The target is a helix-turn-helix domain-containing protein from Viridibacillus. The site is a patch of helices and connecting loops that mixes charged, polar and hydrophobic side chains, and the binder is an antibody Fv.

Target sequence: MKSIANRLRILRENAELSLDVLARDINYPDIQIKAWETDQILPQIEAIKLLAIYFDVAVDWILTGEQI

Starting design: VH: EVQLQQSGAELVKPGASVKLSCKASGYTFNDSNIYWVKQRPGQGPEWIGEIGAESGSSKFNEKFKSKATLTVDKSSSTAYIQLSSLTSEDSAVYYCSSDDYDFETYDLYDYWGQGTTLTVSS VL: DVVMTQTPKFLLVSAGDRVTITCKASQSVQQFVAWYQQKPGQSPKLLIYYNSKRYTGVPDRFTGSGYGTDFTFTISAVQAEDLAVYFCQQLLTYPFTFGGGTKLEIK

Folding the sequences together gives this model.
């Protein structure tokens, strides 16, 4: 399975979103999203929950790449 | 080759407004915020705010929210800061900055303009 | 706002000396700290980001460490070309505040 960073990047790119649009919509700085998508820093659980709601995916899928 | 080229030095009178520019070449602003920083001589930098080229959304240091207006022209890859109701406290060097990532290599690229000196004198 | 308290404000050292600069955040910023070098008449240049990652092309003598509120920037053997002002910036919480800076001079 791909990393959390790779799954987050795929979600954003498949939705055709720029980093600054996603940053605005989830209210996180774009520099943090860049850090998440380049495997520099793991997102906080609160951010993962927001992303799951935003993209309509399971939290567990973001964390593991496996569906429940 | 990526560069942030800022507009030239400005000498203005108190009470006026000024608009400073920051033009990107070698990349576009599409995926990144553009940041603005104020630095007075002998002092640490102050983060003014940022603007997203695609979203048009701005975030400000509250200290500068009524002083500065940020805009971006995506088609020319040029960001602007407009400073209003100028006083001597606004005399400083103003920098723009942006970063970019290579998502294949995870390399960070950090870019700063050369700075624009603003002098507000009576 | 998160206050970044940077110490010392000034260092006068000899070439080859070890330099240590500290930034203390008024609340946790996790690892979202960057360190910059600004030589006279120049714009800031990024040296360290995410508290410890060295920017491309930055020599090994520059290192950063820390987490949470306490951050350290070190130059292991200072060279004459390292004459500059150094400052930290936190990048977790808006506004992205800077430390006050440390002026480094070489005897």
């Amino acid at each position: 399975m791909k990393s959390i960073a790779n799954r987050l990047r795929i979600l954003r790119e498949n939705a055709e979103l720029s980093l600054d649009v996603l940053a605005r919509d989830i209210n996180y700085p774009d520099i943090q999203i860049k850090a998440w998508e380049t495997d520099q820093i793991l997102p906080q659980i609160e951010a993962i929950k927001l992303l799951a709601i935003y993209f309509d995916v399971a939290v567990d899928w973001i964390l593991t790449g496996e569906q429940i | 080759e990526v560069q942030l080229q800022q507009s030239g030095a400005e000498l203005v009178k108190p009470g006026a407004s000024v608009k400073l520019s920051c033009k990107a070449s070698g990349y576009t602003f599409n995926d990144s915020n553009i940041y603005w920083v104020k630095q007075r001589p002998g002092q640490g930098p102050e983060w003014i705010g940022e603007i997203g080229a695609e979203s048009g959304s701005s975030k400000f240091n509250e200290k500068f929210k009524s002083k500065a207006t940020l805009t971006v022209d995506k088609s020319s890859s040029t960001a602007y800061i407009q400073l209003s109701s100028l006083t001597s406290e606004d005399s400083a060097v103003y920098y723009c900055s942006s970063d970019d990532y290579d998502f294949e290599t995870y390399d960070l690229y950090d870019y700063w303009g050369q700075g624009t000196t603003l002098t507000v004198s009576s | 706002d998160v206050v970044m308290t940077q110490t010392p404000k000034f260092l006068l050292v000899s070439a080859g000396d070890r330099v240590t600069i500290t930034c203390k955040a008024s609340q946790s910023v996790q690892q979202f700290v960057a360190w910059y070098q600004q030589k006279p008449g120049q714009s800031p240049k990024l040296l360290i980001y995410y508290n410890s990652k060295r920017y491309t092309g930055v020599p090994d003598r520059f290192t950063g460490s820390g987490y949470g509120t306490d951050f350290t920037f070190t130059i292991s053997a200072v060279q004459a070309e390292d004459l500059a002002v150094y400052f930290c910036q936190q990048l977790l919480t808006y506004p992205f505040t800077f430390g006050g800076g440390t002026k480094l001079e070489i005897k």

Residues marked heavy or light are the antibody's, numbered sequentially along each chain; all others are the target's. Every structure and outcome here comes from computation rather than experiment.

Q: In the starting design, heavy N33 hydrogen-bonds to D30 and heavy G52 grazes D20. How do heavy N33P and G52K affect predicted affinity?

A: It decreases sharply, and no reliable pose emerges. Proline lacks both the backbone NH and the side-chain amide of asparagine, and lysine may not fit where glycine sits. The starting design remains the current lead.

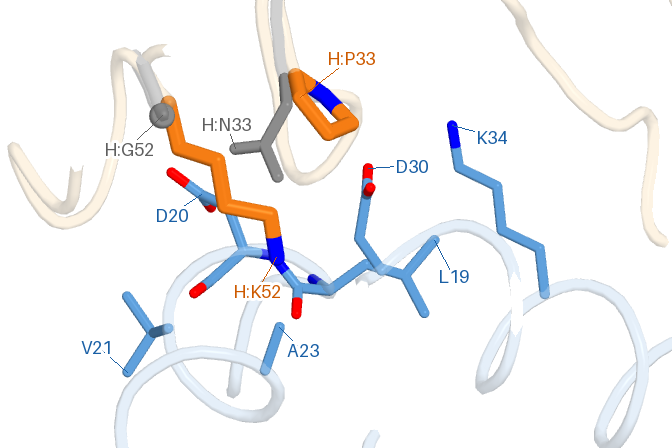
Heavy G52K and N33P, laid onto the earlier pose near D20 and D30, with old side chains gray, new ones orange and target residues blue. Throughout, dashed lines are the polar contacts of just the one model drawn; the discussion ignores those that don't recur across predictions.

Q: Heavy D31 brushes S18, L19, D20 and K34, heavy Y106 rests on T38 and D39, heavy D107 has no steady contact, and light F32 lies against Q32, A35 and I41. Can heavy D31E, Y106N and D107Q with light F32W be regarded as beneficial?

A: Yes, predicted binding improves, and this becomes the current lead. Heavy E31 forms a salt bridge with R12, packs against S18 and hydrogen-bonds to the backbones of L19 and D20. Light W32 keeps the same partners, while heavy N106 and Q107 make no lasting contact. Glutamate's extra reach plausibly helps, though no replacement is tested alone.

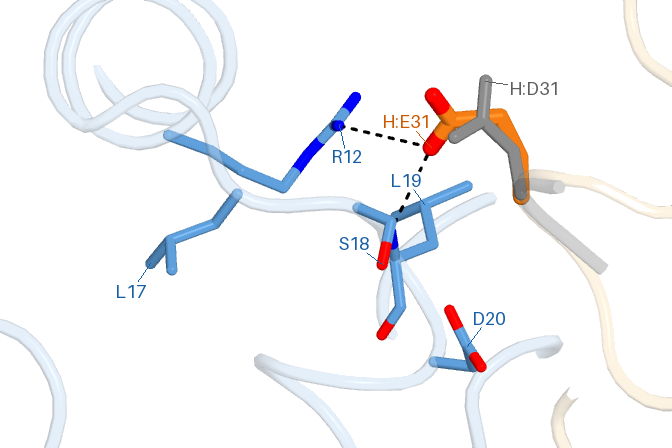
Heavy D31E beside R12, S18, L19 and D20.

Q: Heavy D99 forms a salt bridge with K34, and light L92 hydrogen-bonds to Q32 through its backbone. Is the predicted effect of heavy D99W and light L92G positive, negative or null?

A: Positive, and both are carried forward. Heavy W99, in CDR-H3, packs against L19, D30, I31 and K34, while heavy E31 takes over the salt bridge to K34. Light G92 keeps the backbone bond, which needs no side chain. Covering hydrophobic surface while K34 stays paired may explain the gain.

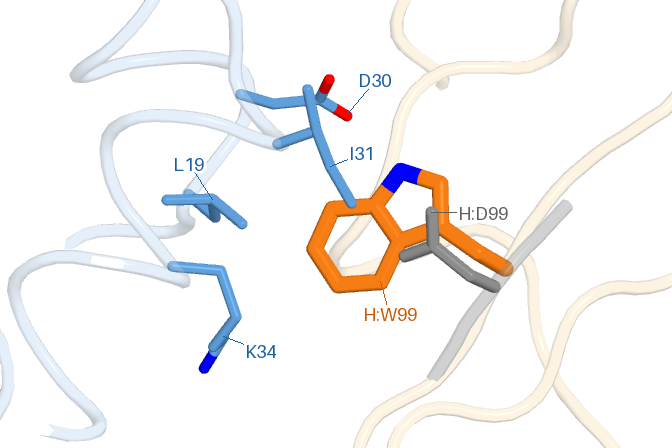
Heavy D99W among L19, D30, I31 and K34.

Q: In CDR-L1, light Q30 hydrogen-bonds to Q44 and light W32 contacts Q32, A35 and I41. Do light Q30Y and W32V improve predicted binding, or are they a liability?

A: They improve it, giving a new current lead. Light Y30 packs against Q44, and light V32 touches only Q32. Light Y50 gains packing on I31 and hydrogen bonds to the backbones of I31 and A35, although two hydrogen bonds elsewhere disappear. The smaller valine may let that tyrosine settle against the helix.

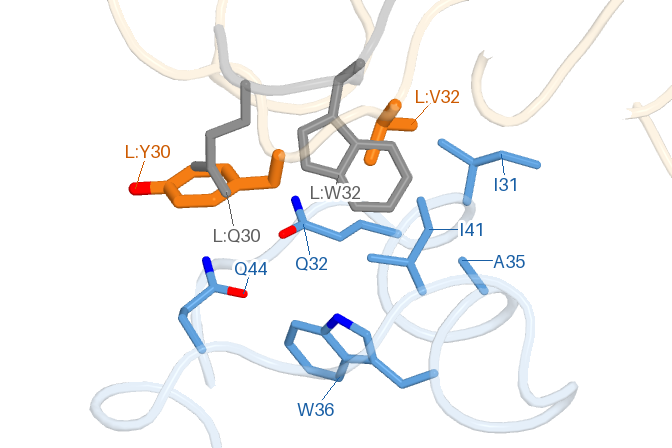
Light W32V and Q30Y near Q32, A35, I41 and Q44.

Q: Heavy Y101 rests on K34 and T38, and heavy F103 on R9. Light Y50 spans I31, A35, Q40 and I41, and light G92 bonds to Q32. What do heavy Y101D and F103Y with light Y50N and G92L do to predicted affinity?

A: It falls steeply, with no dependable pose, and the current lead stands. Exchanging two tyrosines for short polar residues probably removes too much packing surface.

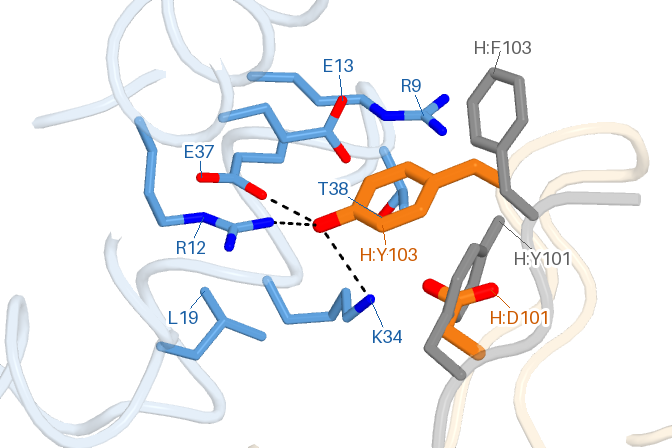
Heavy F103Y and Y101D near R9, K34 and T38.

Q: Heavy Y35 hydrogen-bonds to D30, heavy F103 lies on R9, light Y50 bonds to the I31 and A35 backbones, and light Y94 covers P29. Are heavy Y35N and F103N with light Y50L and Y94A beneficial?

A: No, they are predicted to be highly detrimental and are dropped. Heavy N35 and light A94 lose steady contact. Light L50 retains only packing on A35 and Q40, having no hydroxyl to bond with. Heavy N103 hydrogen-bonds to R9, but that apparently cannot offset losing four rings.

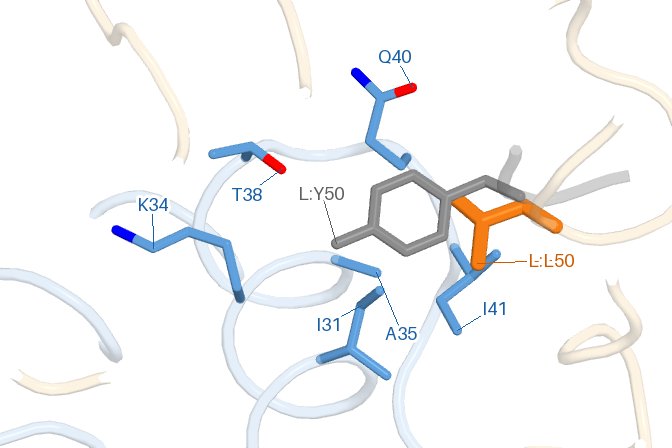
Light Y50L beside I31, A35, Q40 and I41.

Q: Heavy G52 sits at the edge of D20, and heavy F103 against R9. Are heavy G52P and F103W positive, negative or null for predicted affinity?

A: Strongly negative, so neither is kept. The model finds no convincing pose. Both designs that replace this glycine fare badly, suggesting that CDR-H2 needs its small size or flexibility, though each carries a second replacement.

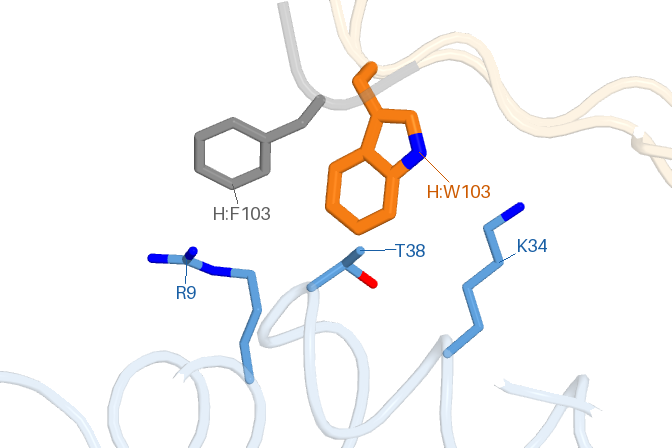
Heavy F103W near R9, K34 and T38.

Q: Heavy S32 only skims D30, and heavy S57 packs against R24. Do heavy S32P and S57N help binding or hinder it?

A: They are a major predicted liability and are discarded. Heavy P32 has no steady contact, and heavy N57 merely grazes V21 and R24. Heavy E31 loses its R12 salt bridge, L19 packing and D20 backbone bond, perhaps because the adjacent proline reshapes CDR-H1.

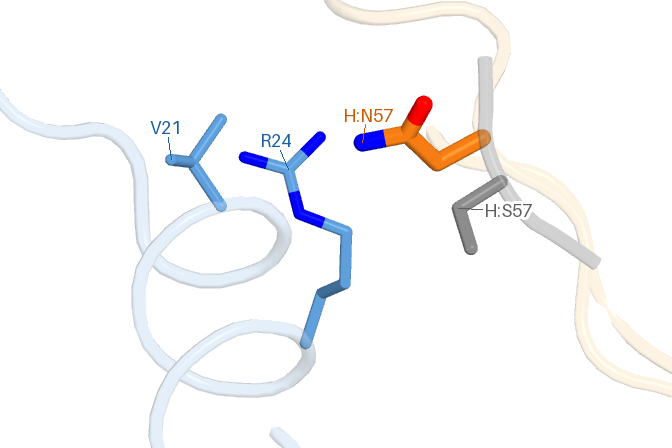
Heavy S57N beside V21 and R24.

Q: Heavy S55 nestles against D20, V21 and R24, and heavy W99 against L19, D30, I31 and K34. Light V32 touches Q32, and light Y94 touches P29. How does predicted affinity respond to heavy S55I and W99V with light V32D and Y94M?

A: It drops greatly, leaving the pose uncertain and the current lead unchanged. Valine probably cannot fill the tryptophan's space, and branched isoleucine may crowd the serine's.

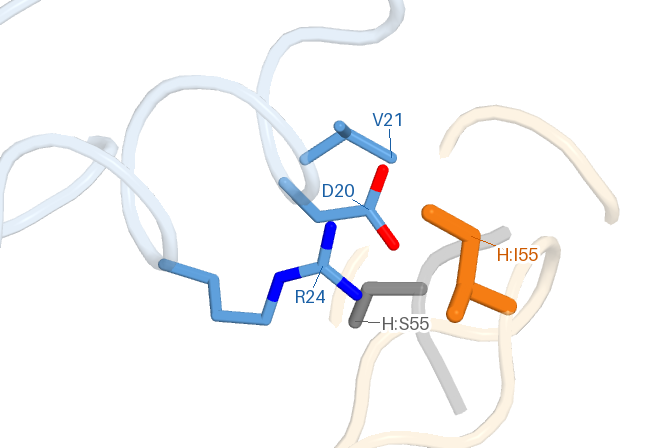
Heavy S55I, laid onto the earlier pose by D20, V21 and R24.

Q: Heavy A53 and S55 both hydrogen-bond to D20 through their backbones. Can heavy A53V and S55K be considered beneficial?

A: No, predicted binding is far worse, without a trustworthy pose, and both are set aside. Larger side chains may push this loop off D20, and lysine would also bring positive charge near R24.

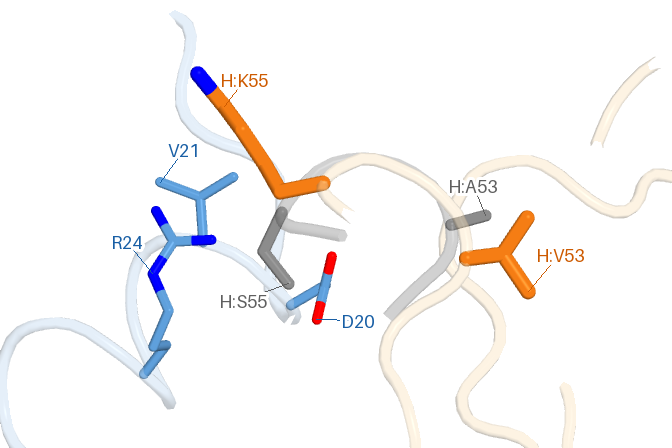
Heavy S55K and A53V near D20, V21 and R24.

Q: Heavy S57 leans on R24, and heavy L108 brushes I31. Is the expected effect of heavy S57G and L108P positive, negative or null?

A: Negative by a wide margin; the current lead stays. Heavy G57 hardly reaches R24, and heavy P108 makes no steady contact. Heavy E31 and W99 both lose L19, and the K34 salt bridge breaks. Proline may distort CDR-H3 and disturb nearby contacts.

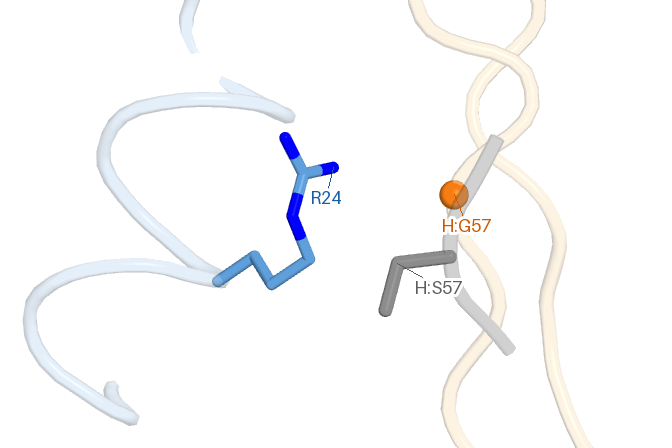
Heavy S57G beside R24.

Q: Heavy Y35 bonds to D30, heavy F103 contacts R9, light V32 contacts Q32, and light K53 skims Q40. Do heavy Y35F and F103W with light V32T and K53N improve binding, or are they a liability?

A: They are a severe predicted liability and are not retained. Heavy F35 packs on I31 but lacks the hydroxyl for D30. Heavy W103 spreads over R9, L19 and T38, while light T32 and N53 make only glancing contact. Heavy E31 loses R12, L19 and its D20 bond, so the added packing may come at the expense of polar anchors.

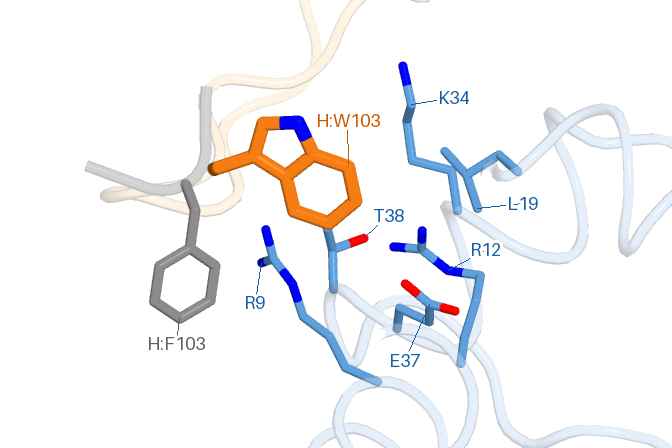
Heavy F103W among R9, R12, L19 and T38.

Q: Heavy N33 holds D30 through both backbone and side chain, and heavy F103 rests on R9. What happens to predicted affinity with heavy N33F and F103W?

A: It decreases greatly, and the current lead is kept. Heavy F33 packs against D20, A23 and D30, and heavy W103 against R9, E37 and T38. The position's hydrogen bonds to D30 vanish, as does heavy E31's salt bridge to K34. A nonpolar ring is probably a poor partner for carboxylates.

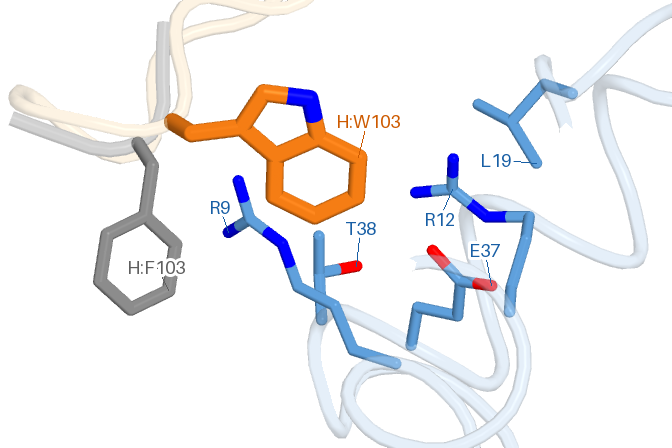
Heavy F103W near R9, E37 and T38.

Q: Heavy E31 pairs with R12 and K34, heavy A53 and S55 bond to D20, and light Y50 bonds to I31 and A35. Are heavy E31L, A53I and S55W with light Y50Q beneficial?

A: No, they are predicted to do great harm and are rejected. No pose is credible. Leucine cannot form salt bridges, bulk likely crowds CDR-H2, and glutamine lacks tyrosine's broad face, though their shares cannot be separated.

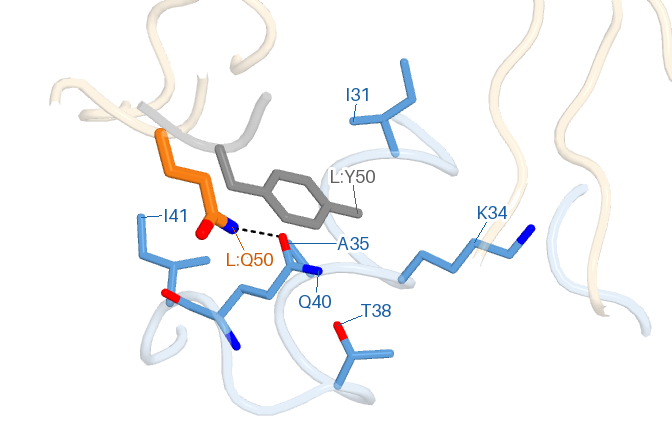
Light Y50Q near I31, A35, Q40 and I41.

Q: Heavy Y101 lies on K34 and T38, and light Y30 on Q44. Is the modelled effect of heavy Y101F and light Y30E positive, negative or null?

A: Strongly negative, so the current lead holds. Light E30 packs against Q44 and hydrogen-bonds to it, while heavy F101 keeps only T38. K34 trades its salt bridge with heavy E31 for hydrogen bonds to heavy S32 and W99, and that tryptophan loses L19 and D30. This rearrangement may matter, but the contacts do not fully explain so large a loss.

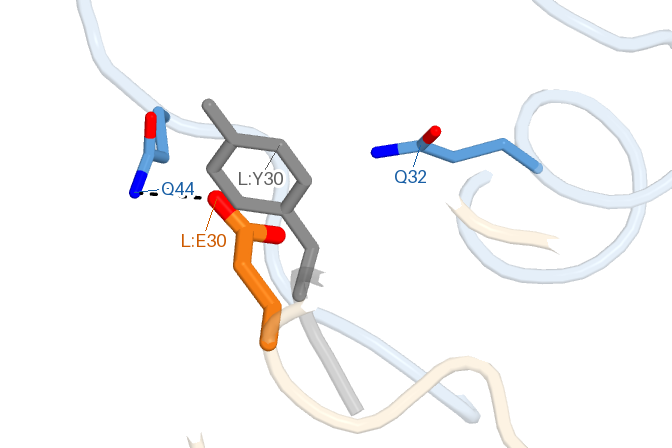
Light Y30E beside Q32 and Q44.

The best design overall is the fourth, predicted to bind far better than the start, with a confidently modelled interface. It carries heavy D31E, D99W, Y106N and D107Q, and light Q30Y, F32V and L92G.

Final design: VH: EVQLQQSGAELVKPGASVKLSCKASGYTFNESNIYWVKQRPGQGPEWIGEIGAESGSSKFNEKFKSKATLTVDKSSSTAYIQLSSLTSEDSAVYYCSSWDYDFETNQLYDYWGQGTTLTVSS VL: DVVMTQTPKFLLVSAGDRVTITCKASQSVYQVVAWYQQKPGQSPKLLIYYNSKRYTGVPDRFTGSGYGTDFTFTISAVQAEDLAVYFCQQLGTYPFTFGGGTKLEIK

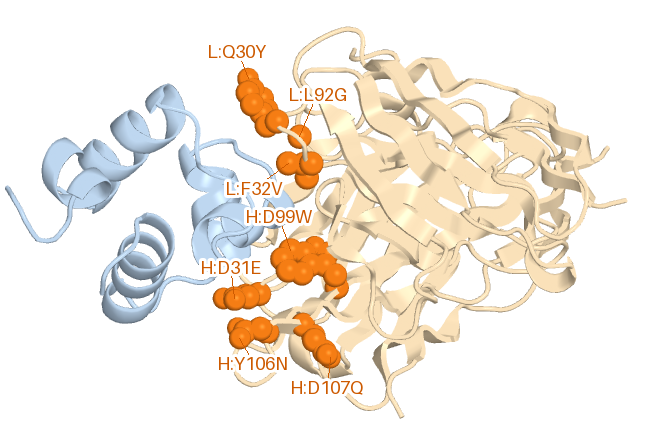
The whole final complex, with the target pale blue, the binder pale orange and side chains that differ from the start as orange spheres.

Since replacements always come in groups, preferences at single positions are inferences. The predictions favor glutamate at heavy 31 to reach R12 and K34, hydrogen-bond donors at heavy 33 and 35 for D30, and small residues at heavy 52, 53 and 55 so that the backbone can approach D20. They favor tryptophan at heavy 99 over L19 and I31, and tyrosine at light 50, with a small neighbor at light 32, against I31 and A35. Aromatic rings at heavy 101 and 103 and light 30 and 94 cover T38, R9, Q44 and P29, respectively.

The predictions argue against prolines at the loop positions tried, bulk in CDR-H2, shrinking the packing tyrosines, and extra packing that costs the polar contacts to R12, D30 or K34.